A nanobody against 5-hydroxyisourate hydrolase

The starting design is a 124-residue nanobody that lays all three CDRs across strands and adjoining loops of its target, 5-hydroxyisourate hydrolase. Every structure and binding outcome here comes from computation rather than experiment.

Target: MSTSSTASVSTHILDTSIGRPAPGVPVSLSARGGAGWTELGTSATDTDGRCKDLPALPEGTTHVRLGFDTEAYLSAHRDSGAFFPEVTVTFAVVPGEHYHVPLLLNPFGYSVYRGS

Starting binder: EVQLVESGGGVVQPGGSLRLSCAASGFRYPSLEEYWYRQAAGIERELIASIFVGDLIFYADSVKGRFTISRDNSENTMYLQMNSLRAEDTGLYYCVKWEFIGGGASDYIDEAHWGQGTLVTVSS

In silico complex, binder last:
């Protein structure tokens, strides 16, 4: 049993060029609380375009980084290839909160927001 | 708990109009991810319209220019105005809203809720 709490992170990807979730996109999570970044692991979006199984954040984490490996998805679904082969998003966190940070993705643009 | 109830379906002649409603109860906050689907007999469910955060709207090519999605957050109701209806628009129409409630790592909610569907029949 712990007397402290850590932040947690989830995401999803919406393909705004077709108005649907983007399944099967690898997502990595890194954390920073001291001098450098620690890569915690990777997951992938499910059939609903959601990624809810990202690794737990270490105690003392102040910043996180989501890495979206968009190359294969964009290449497979577009003739234009992958202008954004990856999208990386860094944000601040505080203990005890959950951060849902979706990616709205299209071939030549993207938006990111906090979903709570 | 959370419930979605579609209404407004019915029988209409080709070229006619219908307005579907999706009334929601039990949501703490308005949904940021809402959809209309339809399903004809023997066919996979088709996504026909989406509303995302900031009222970003998408329509499937099969309905673009004929259908209009909208919502009234003060009534927690989403609408689908269907004009110039065709026989191929016949089917069961479902609304879907995603419920998100932020919390701690072990108690946040991120779930899809489906209505029961309302039947639209377009017949000559």
């Amino acid at each position: 049993m712990s007397t402290s709490s850590t932040a947690s992170v989830s995401t999803h990807i919406l393909d705004t060029s077709i108005g649907r979730p983007a399944p099967g996109v690898p997502v990595s999570l890194s954390a920073r609380g001291g001098a450098g970044w620690t890569e915690l692991g990777t997951s992938a979006t499910d059939t609903d375009g959601r990624c809810k199984d990202l690794p737990a954040l270490p105690e003392g984490t102040t910043h996180v980084r989501l890495g979206f490996d968009t190359e294969a998805y964009l290449s497979a679904h577009r003739d234009s290839g992958a202008f954004f082969p990856e999208v990386t998003v860094t944000f601040a966190v505080v203990p005890g909160e959950h951060y849902h940070v979706p990616l709205l993705l299209n071939p030549f643009g993207y938006s990111v927001y906090r979903g709570s | 708990e959370v419930q979605l109830v579609e209404s407004g379906g019915g029988v209409v002649q080709p070229g006619g109009s219908l307005r579907l409603s999706c009334a929601a109860s039990g949501f703490r906050y308005p949904s940021l991810e809402e959809y209309w689907y339809r399903q004809a007999a023997g066919i996979e469910r088709e996504l026909i319209a989406s509303i995302f955060v900031g009222d970003l709207i998408f329509y499937a090519d099969s309905v673009k220019g004929r259908f209009t999605i909208s919502r009234d957050n003060s009534e927690n109701t989403m609408y689908l105005q269907m004009n110039s209806l065709r026989a191929e628009d016949t089917g069961l129409y479902y609304c879907v809203k995603w419920e998100f409630i932020g919390g701690g790592a072990s108690d946040y909610i991120d779930e899809a809720h489906w209505g029961q569907g309302t039947l639209v029949t377009v017949s000559s």

Numbering runs sequentially along each chain, not by an antibody scheme. The target's Arg50 is central, forming salt bridges with the binder's Glu33 and Asp110 and lying against its Trp98. On one side, CDR2 residues Ser50, Phe52 and Phe58 gather around target Gly19. On the other, CDR3 residues Phe100, Gly103 and Tyr108 meet target His98. Each step makes script-chosen substitutions in the working design, meaning the best so far.

Step 1. Carrying Leu32Gln + Val53Trp, the binder is predicted to bind less well than the starting design. Leu32 in CDR1 grazes target Gly115, and Val53 in CDR2 rests on target Tyr113. The variant cannot be placed reliably. Added polarity or added bulk could be responsible, and the pair does not separate them.

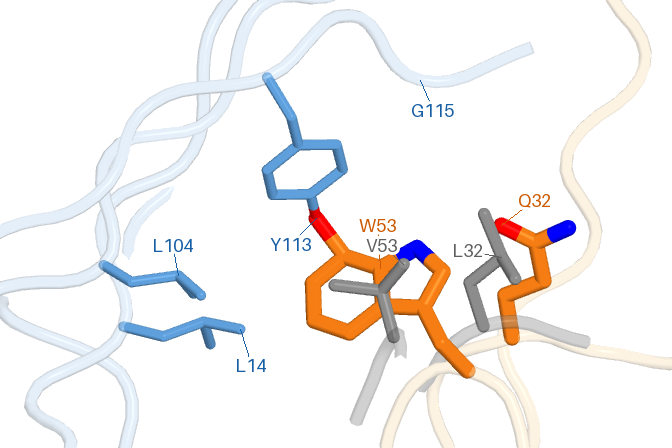
Leu32Gln + Val53Trp, with old side chains in gray, new ones in orange, and target Leu14, Leu104, Tyr113 and Gly115 in blue. Only one of the repeated predictions is pictured each time, with dashes for its possible hydrogen bonds; some don't hold up in repeat predictions, and the text doesn't count them.

Step 2. In the modelled complex, Trp98Asp + Phe100Tyr is an affinity-reducing change. Trp98 covers target Asp48 and Arg50, while Phe100 sits among target His98, His100, Gly115 and Ser116. No dependable binding mode emerges afterwards. Trading a broad ring for a carboxylate near Asp48 looks unfavorable, though the tyrosine may contribute too.

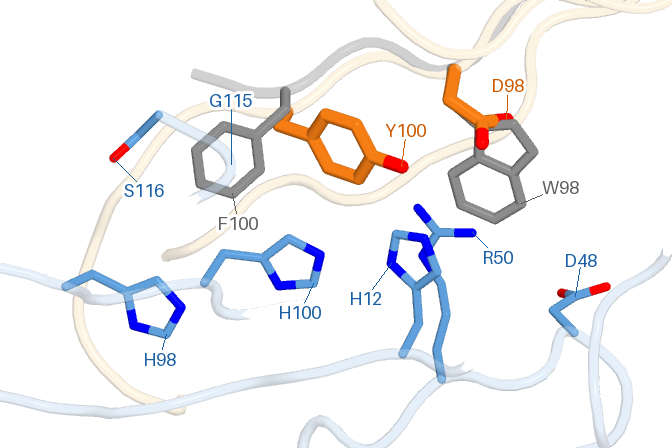
Trp98Asp + Phe100Tyr overlaid on the earlier pose, near target Asp48, Arg50, His98 and His100.

Step 3. In this binder, Glu33Ile + Phe58Val sharply reduces predicted binding. Besides pairing with target Arg50, Glu33 hydrogen-bonds to target His12 and touches Leu14; Phe58 covers target Ile18 and Gly19. The variant's position is uncertain, plausibly because a charge and an aromatic surface disappear together.

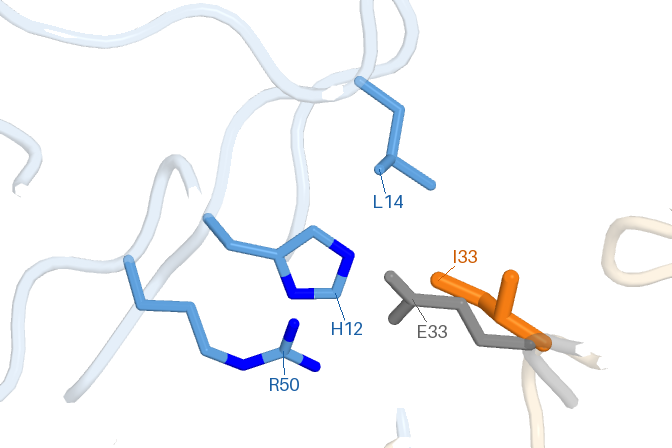
Glu33Ile overlaid on the earlier pose, near target His12, Leu14 and Arg50.

Step 4. What Leu32Arg does, basically, is cut predicted binding severely. Leucine only brushes target Gly115, yet with arginine there is no convincing complex. So light a contact does not explain so large a loss.

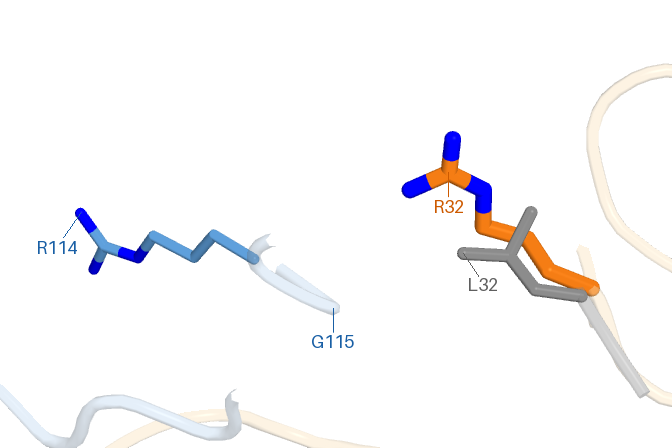
Leu32Arg overlaid on the earlier pose, near target Arg114 and Gly115.

Step 5. With the working design as the baseline, Phe58Tyr + Ser106Pro raises predicted affinity. Tyr58 keeps the packing against target Ile18 and Gly19 and extends it to Ser17. Binder position 106 makes no lasting contact either way, although proline might stiffen CDR3. The gain comes despite two lost hydrogen bonds, from Glu33 to target His12 and from Gly103 to target His98. Neither substitution can be credited alone, and both are carried forward.

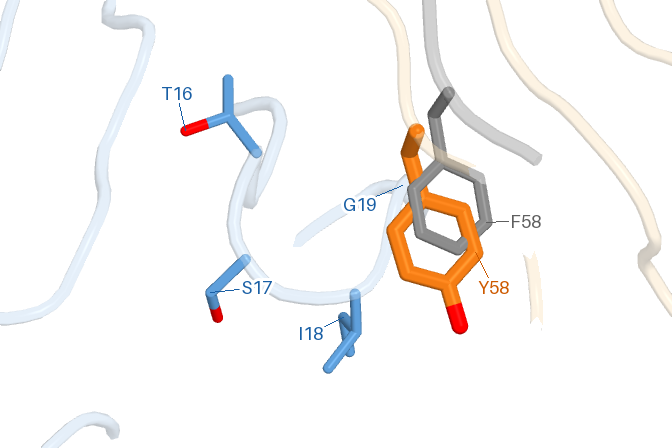
Phe58Tyr beside target Thr16, Ser17, Ile18 and Gly19.

Step 6. Carrying Trp98Tyr, the binder is heavily impaired in computed binding. Tyrosine still lies against target Arg50, but replaces the packing on target Asp48 with a hydrogen bond, and Glu33 regains its bond to target His12. The larger indole surface appears to be worth more here than those extra hydrogen bonds.

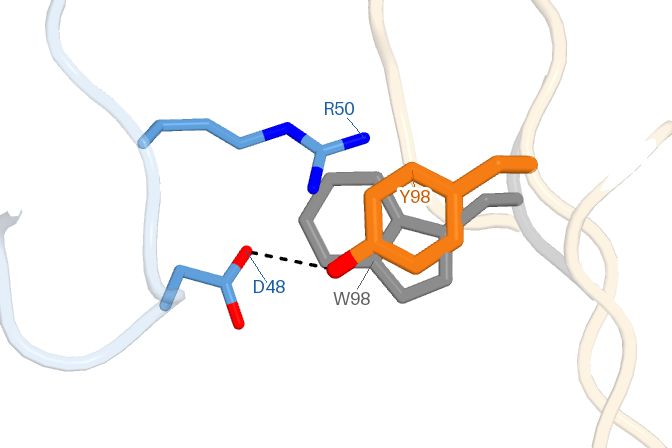
Trp98Tyr beside target Asp48 and Arg50.

Step 7. For the modelled complex, Glu33Gln is a strongly affinity-reducing change. Glu33 touches target Leu14 and pairs with Arg50, whereas the variant finds no reliable placement. Glutamine has nearly the same shape but no charge, which points to the salt bridge as the important feature.

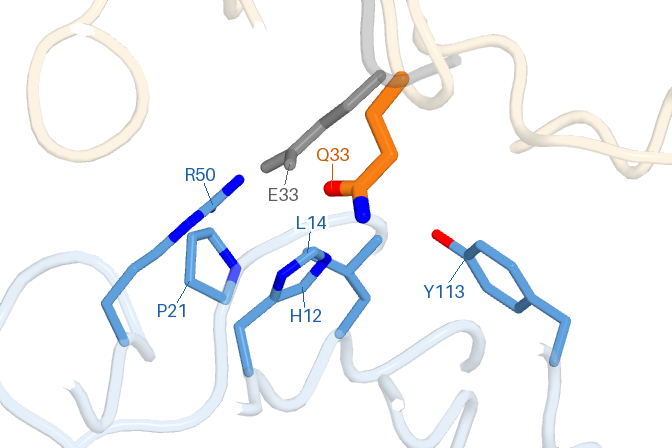
Glu33Gln overlaid on the earlier pose, near target His12, Leu14 and Arg50.

Step 8. In this binder, Tyr58Thr greatly reduces expected binding. The tyrosine spans target Ser17, Ile18 and Gly19, and without it the docking becomes uncertain. A short, branched side chain probably cannot cover this stretch, a reading that also fits the valine in step 3.

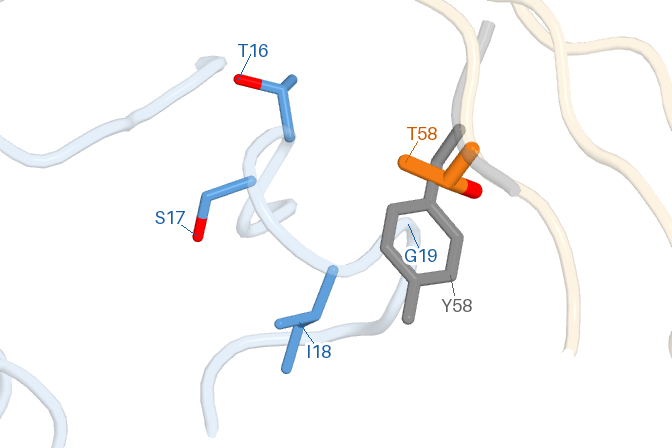
Tyr58Thr beside target Thr16, Ser17, Ile18 and Gly19.

Step 9. What Leu32Ile does is weaken predicted binding drastically. Leu32 now just skims target Tyr113, and its isomer yields no trustworthy complex. The contacts again offer little explanation. Since the glutamine and arginine variants also lose ground, leucine's particular shape may support the binder's own loops.

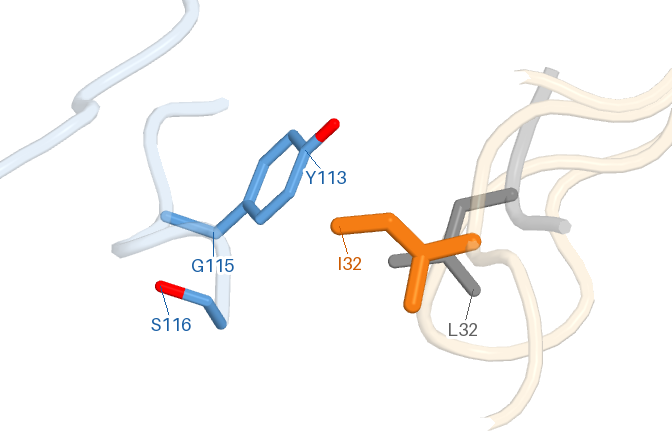
Leu32Ile beside target Tyr113, Gly115 and Ser116.

Step 10. Against the working design, Tyr35Arg lowers computed affinity steeply. Tyr35 in CDR1 has only glancing contact with target Leu14, Gly19 and Pro21, and the variant has no well-defined position. A flexible, charged side chain may be a poor replacement for a ring beside this largely nonpolar patch.

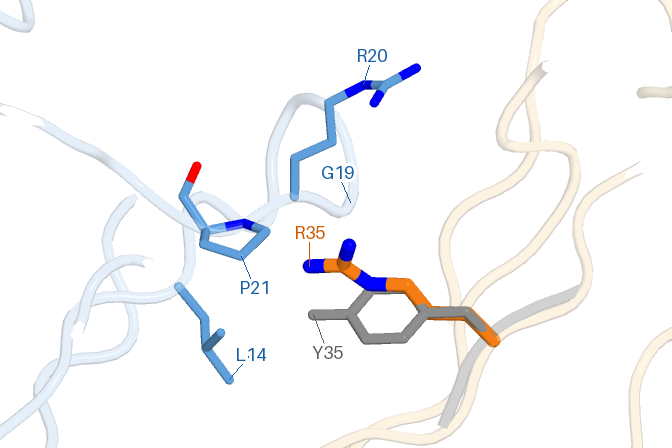
Tyr35Arg overlaid on the earlier pose, near target Leu14, Gly19, Arg20 and Pro21.

Step 11. Carrying Leu56Ile + Tyr58Trp, the binder is improved in predicted binding. Where Leu56 hardly reaches target Leu104, Ile56 settles against target Thr16. Trp58 holds target Ile18 and Gly19 but gives up packing on Ser17, and the binder's Leu32 closes onto target Tyr113. A snugger fit of CDR2 may be the cause, though the shares of the two substitutions are unknown. Both join the working design.

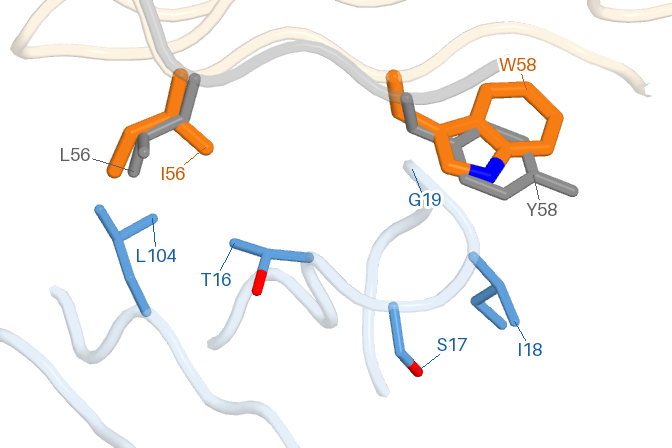
Leu56Ile + Tyr58Trp beside target Thr16, Ser17, Ile18, Gly19 and Leu104.

Step 12. In the computed complex, Phe52Asn + Asp110Glu is a severely affinity-reducing change. Phe52 lies across target Leu14, Thr16, Gly19 and Leu104, and Asp110 pairs with target Arg50. The variant cannot be docked with confidence. Asparagine removes a hydrophobic ring, while glutamate keeps the charge but lengthens its reach, and either could spoil the fit.

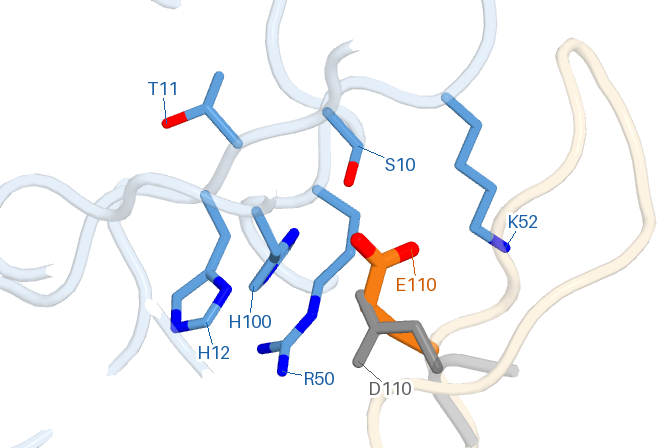
Asp110Glu overlaid on the earlier pose, near target His12, Arg50 and Lys52.

Step 13. In this binder, Tyr35Leu reduces predicted binding by a wide margin. Tyrosine's faint contacts with target Leu14, Gly19 and Pro21 give way to an unresolved binding mode. Leucine is nonpolar, so the loss with arginine is unlikely to be just a matter of charge.

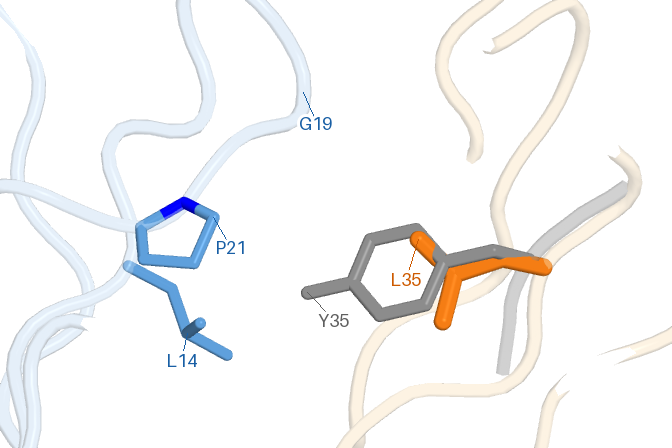
Tyr35Leu overlaid on the earlier pose, near target Leu14, Gly19 and Pro21.

Step 14. What Gly102Ser does is boost predicted binding. Serine, like the glycine, only grazes target His98 and Ser116. The difference shows further along CDR3, where Ala105 now rests against target Ala7 and Gly96 and makes a backbone-to-backbone hydrogen bond with Gly96. Being less flexible than glycine, serine may favor a loop shape that presents Ala105. The substitution is kept.

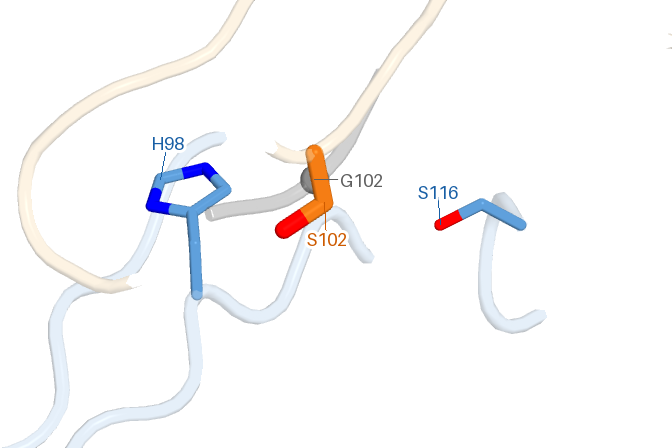
Gly102Ser beside target His98 and Ser116.

Step 15. Relative to the working design, Ser50Gln + Phe100Tyr greatly lowers modelled affinity. The binder's Ser50 sits against target Gly19 and hydrogen-bonds to its backbone, while Phe100 nestles between target His98, His100 and the C-terminal residues. No credible placement remains. Either site may lack room for a larger side chain, but as in step 2, the tyrosine's effect is not isolated.

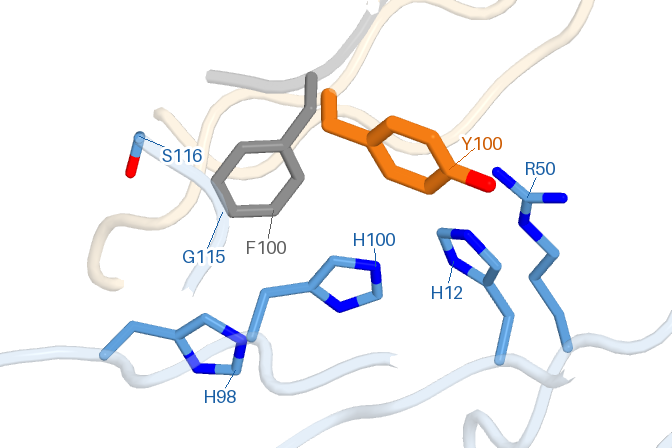
Phe100Tyr overlaid on the earlier pose, near target His98, His100, Gly115 and Ser116.

Step 16. Carrying Tyr108Phe + Asp110Asn, the binder is expected to bind far more weakly. Tyr108 leans on target Ser10 and His98, whereas Phe108 has no persistent contact. Asn110 still touches target Arg50, but with a hydrogen bond in place of the salt bridge. The binder shifts, and Ala105 loses its packing with target Ala7, Gly96 and Glu97. The hydroxyl, the charge or both seem to hold CDR3 in place.

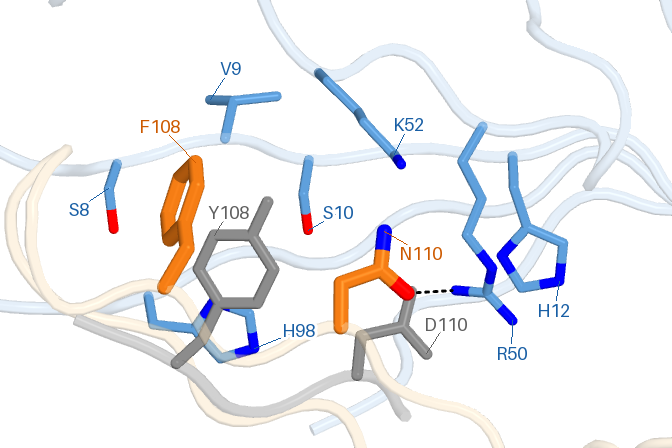
Tyr108Phe + Asp110Asn beside target Ser10, Arg50, Lys52 and His98.

Step 17. For the predicted complex, Glu33Gln + Asp110Gln is a sharply affinity-reducing change. Both acids that pair with target Arg50 become neutral amides, and the binder's orientation is left in doubt. Glu33Gln is already very costly alone in step 7, so this says little about position 110 itself.

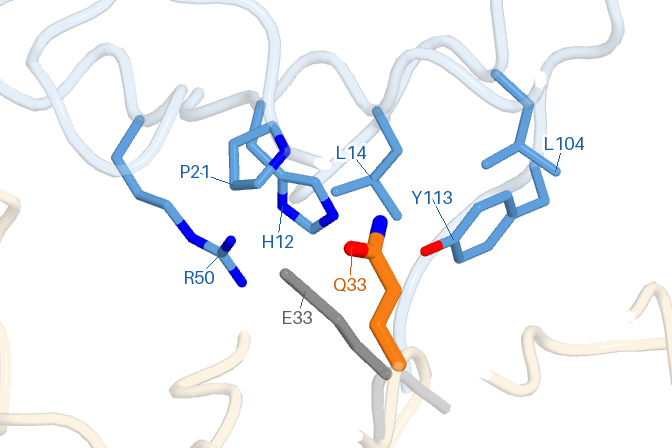
Glu33Gln overlaid on the earlier pose, near target His12, Leu14, Pro21 and Arg50.

Step 18. What Tyr35Trp + Ile56Val does is reduce computed binding heavily. Tyr35 lightly meets target Leu14, Gly19 and Pro21, and Ile56 rests on target Thr16; the variant has no secure placement. The larger ring might crowd its neighbors, or the shorter valine might fall short of Thr16.

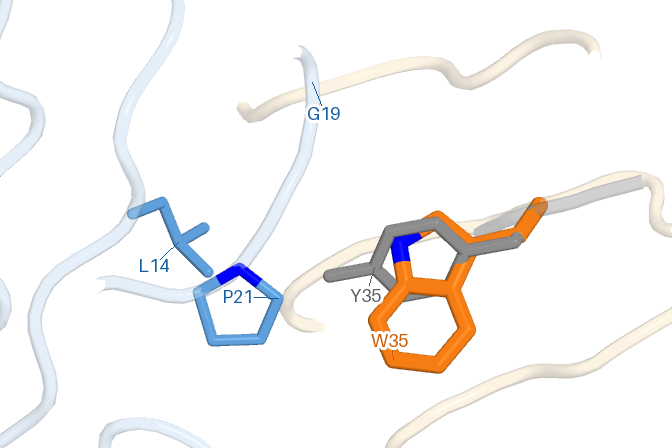
Tyr35Trp overlaid on the earlier pose, near target Leu14, Gly19 and Pro21.

Step 19. With the working design as the baseline, Tyr35Trp alone lowers predicted affinity drastically. Again no reliable complex emerges, so tryptophan is enough to cause a large loss without Ile56Val. Tyrosine's slight contacts with target Leu14, Gly19 and Pro21 do not account for this. With arginine, leucine and tryptophan all disfavored, its exact shape may help organize the binder's surrounding side chains.

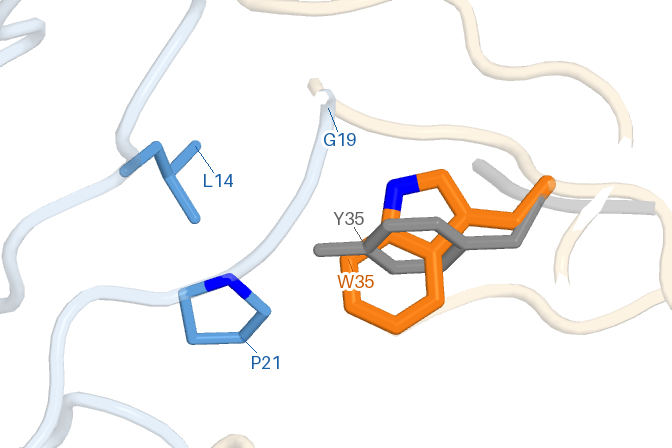
Tyr35Trp laid onto the earlier pose, with target Leu14, Gly19 and Pro21.

The best design overall is the one from step 14. It carries Leu56Ile + Phe58Trp + Gly102Ser + Ser106Pro relative to the start and is predicted to bind far better, with a confidently modelled interface.

Final binder: EVQLVESGGGVVQPGGSLRLSCAASGFRYPSLEEYWYRQAAGIERELIASIFVGDIIWYADSVKGRFTISRDNSENTMYLQMNSLRAEDTGLYYCVKWEFISGGAPDYIDEAHWGQGTLVTVSS

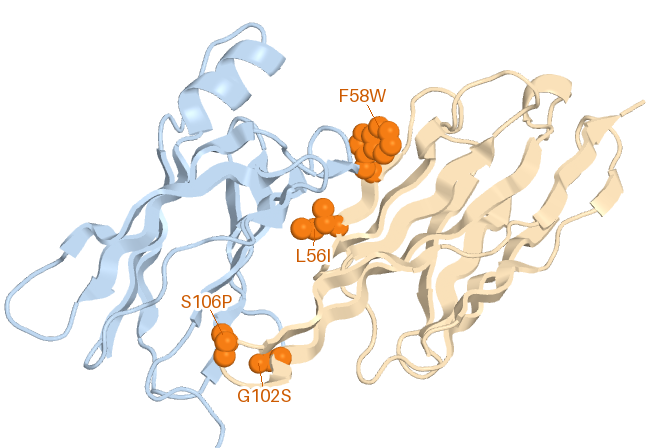
The whole final complex, with the target in pale blue, the binder in pale orange and side chains that differ from the start as orange spheres.

The predictions favor a binder that surrounds target Arg50 with two acids and a broad ring: Glu33, Asp110 and Trp98. Single substitutions support the charge at 33 and the indole at 98. The case for aspartate at 110 rests on its salt bridge and on paired changes.

Along target Thr16 to Gly19, they favor a large aromatic at binder position 58, best as tryptophan together with Ile56. In the final model, Trp58 also hydrogen-bonds to the backbone of target Ser17. The binder's small Ser50 and hydrophobic Leu47, Phe52 and Val53 complete this side, though none is tested alone. Around target His98, the favored design keeps the rings of Phe100 and Tyr108. Its CDR3, carrying Ser102 and Pro106, brings Ala105 into backbone hydrogen bonds with target Ser4 and Gly96.

The predictions argue against neutralizing the acids, putting a short side chain at 58, or trading Trp98's packing for a hydrogen bond. They also favor leaving the binder's Leu32 and Tyr35 alone: their contacts with the target are modest, yet even conservative replacements are predicted to be very costly.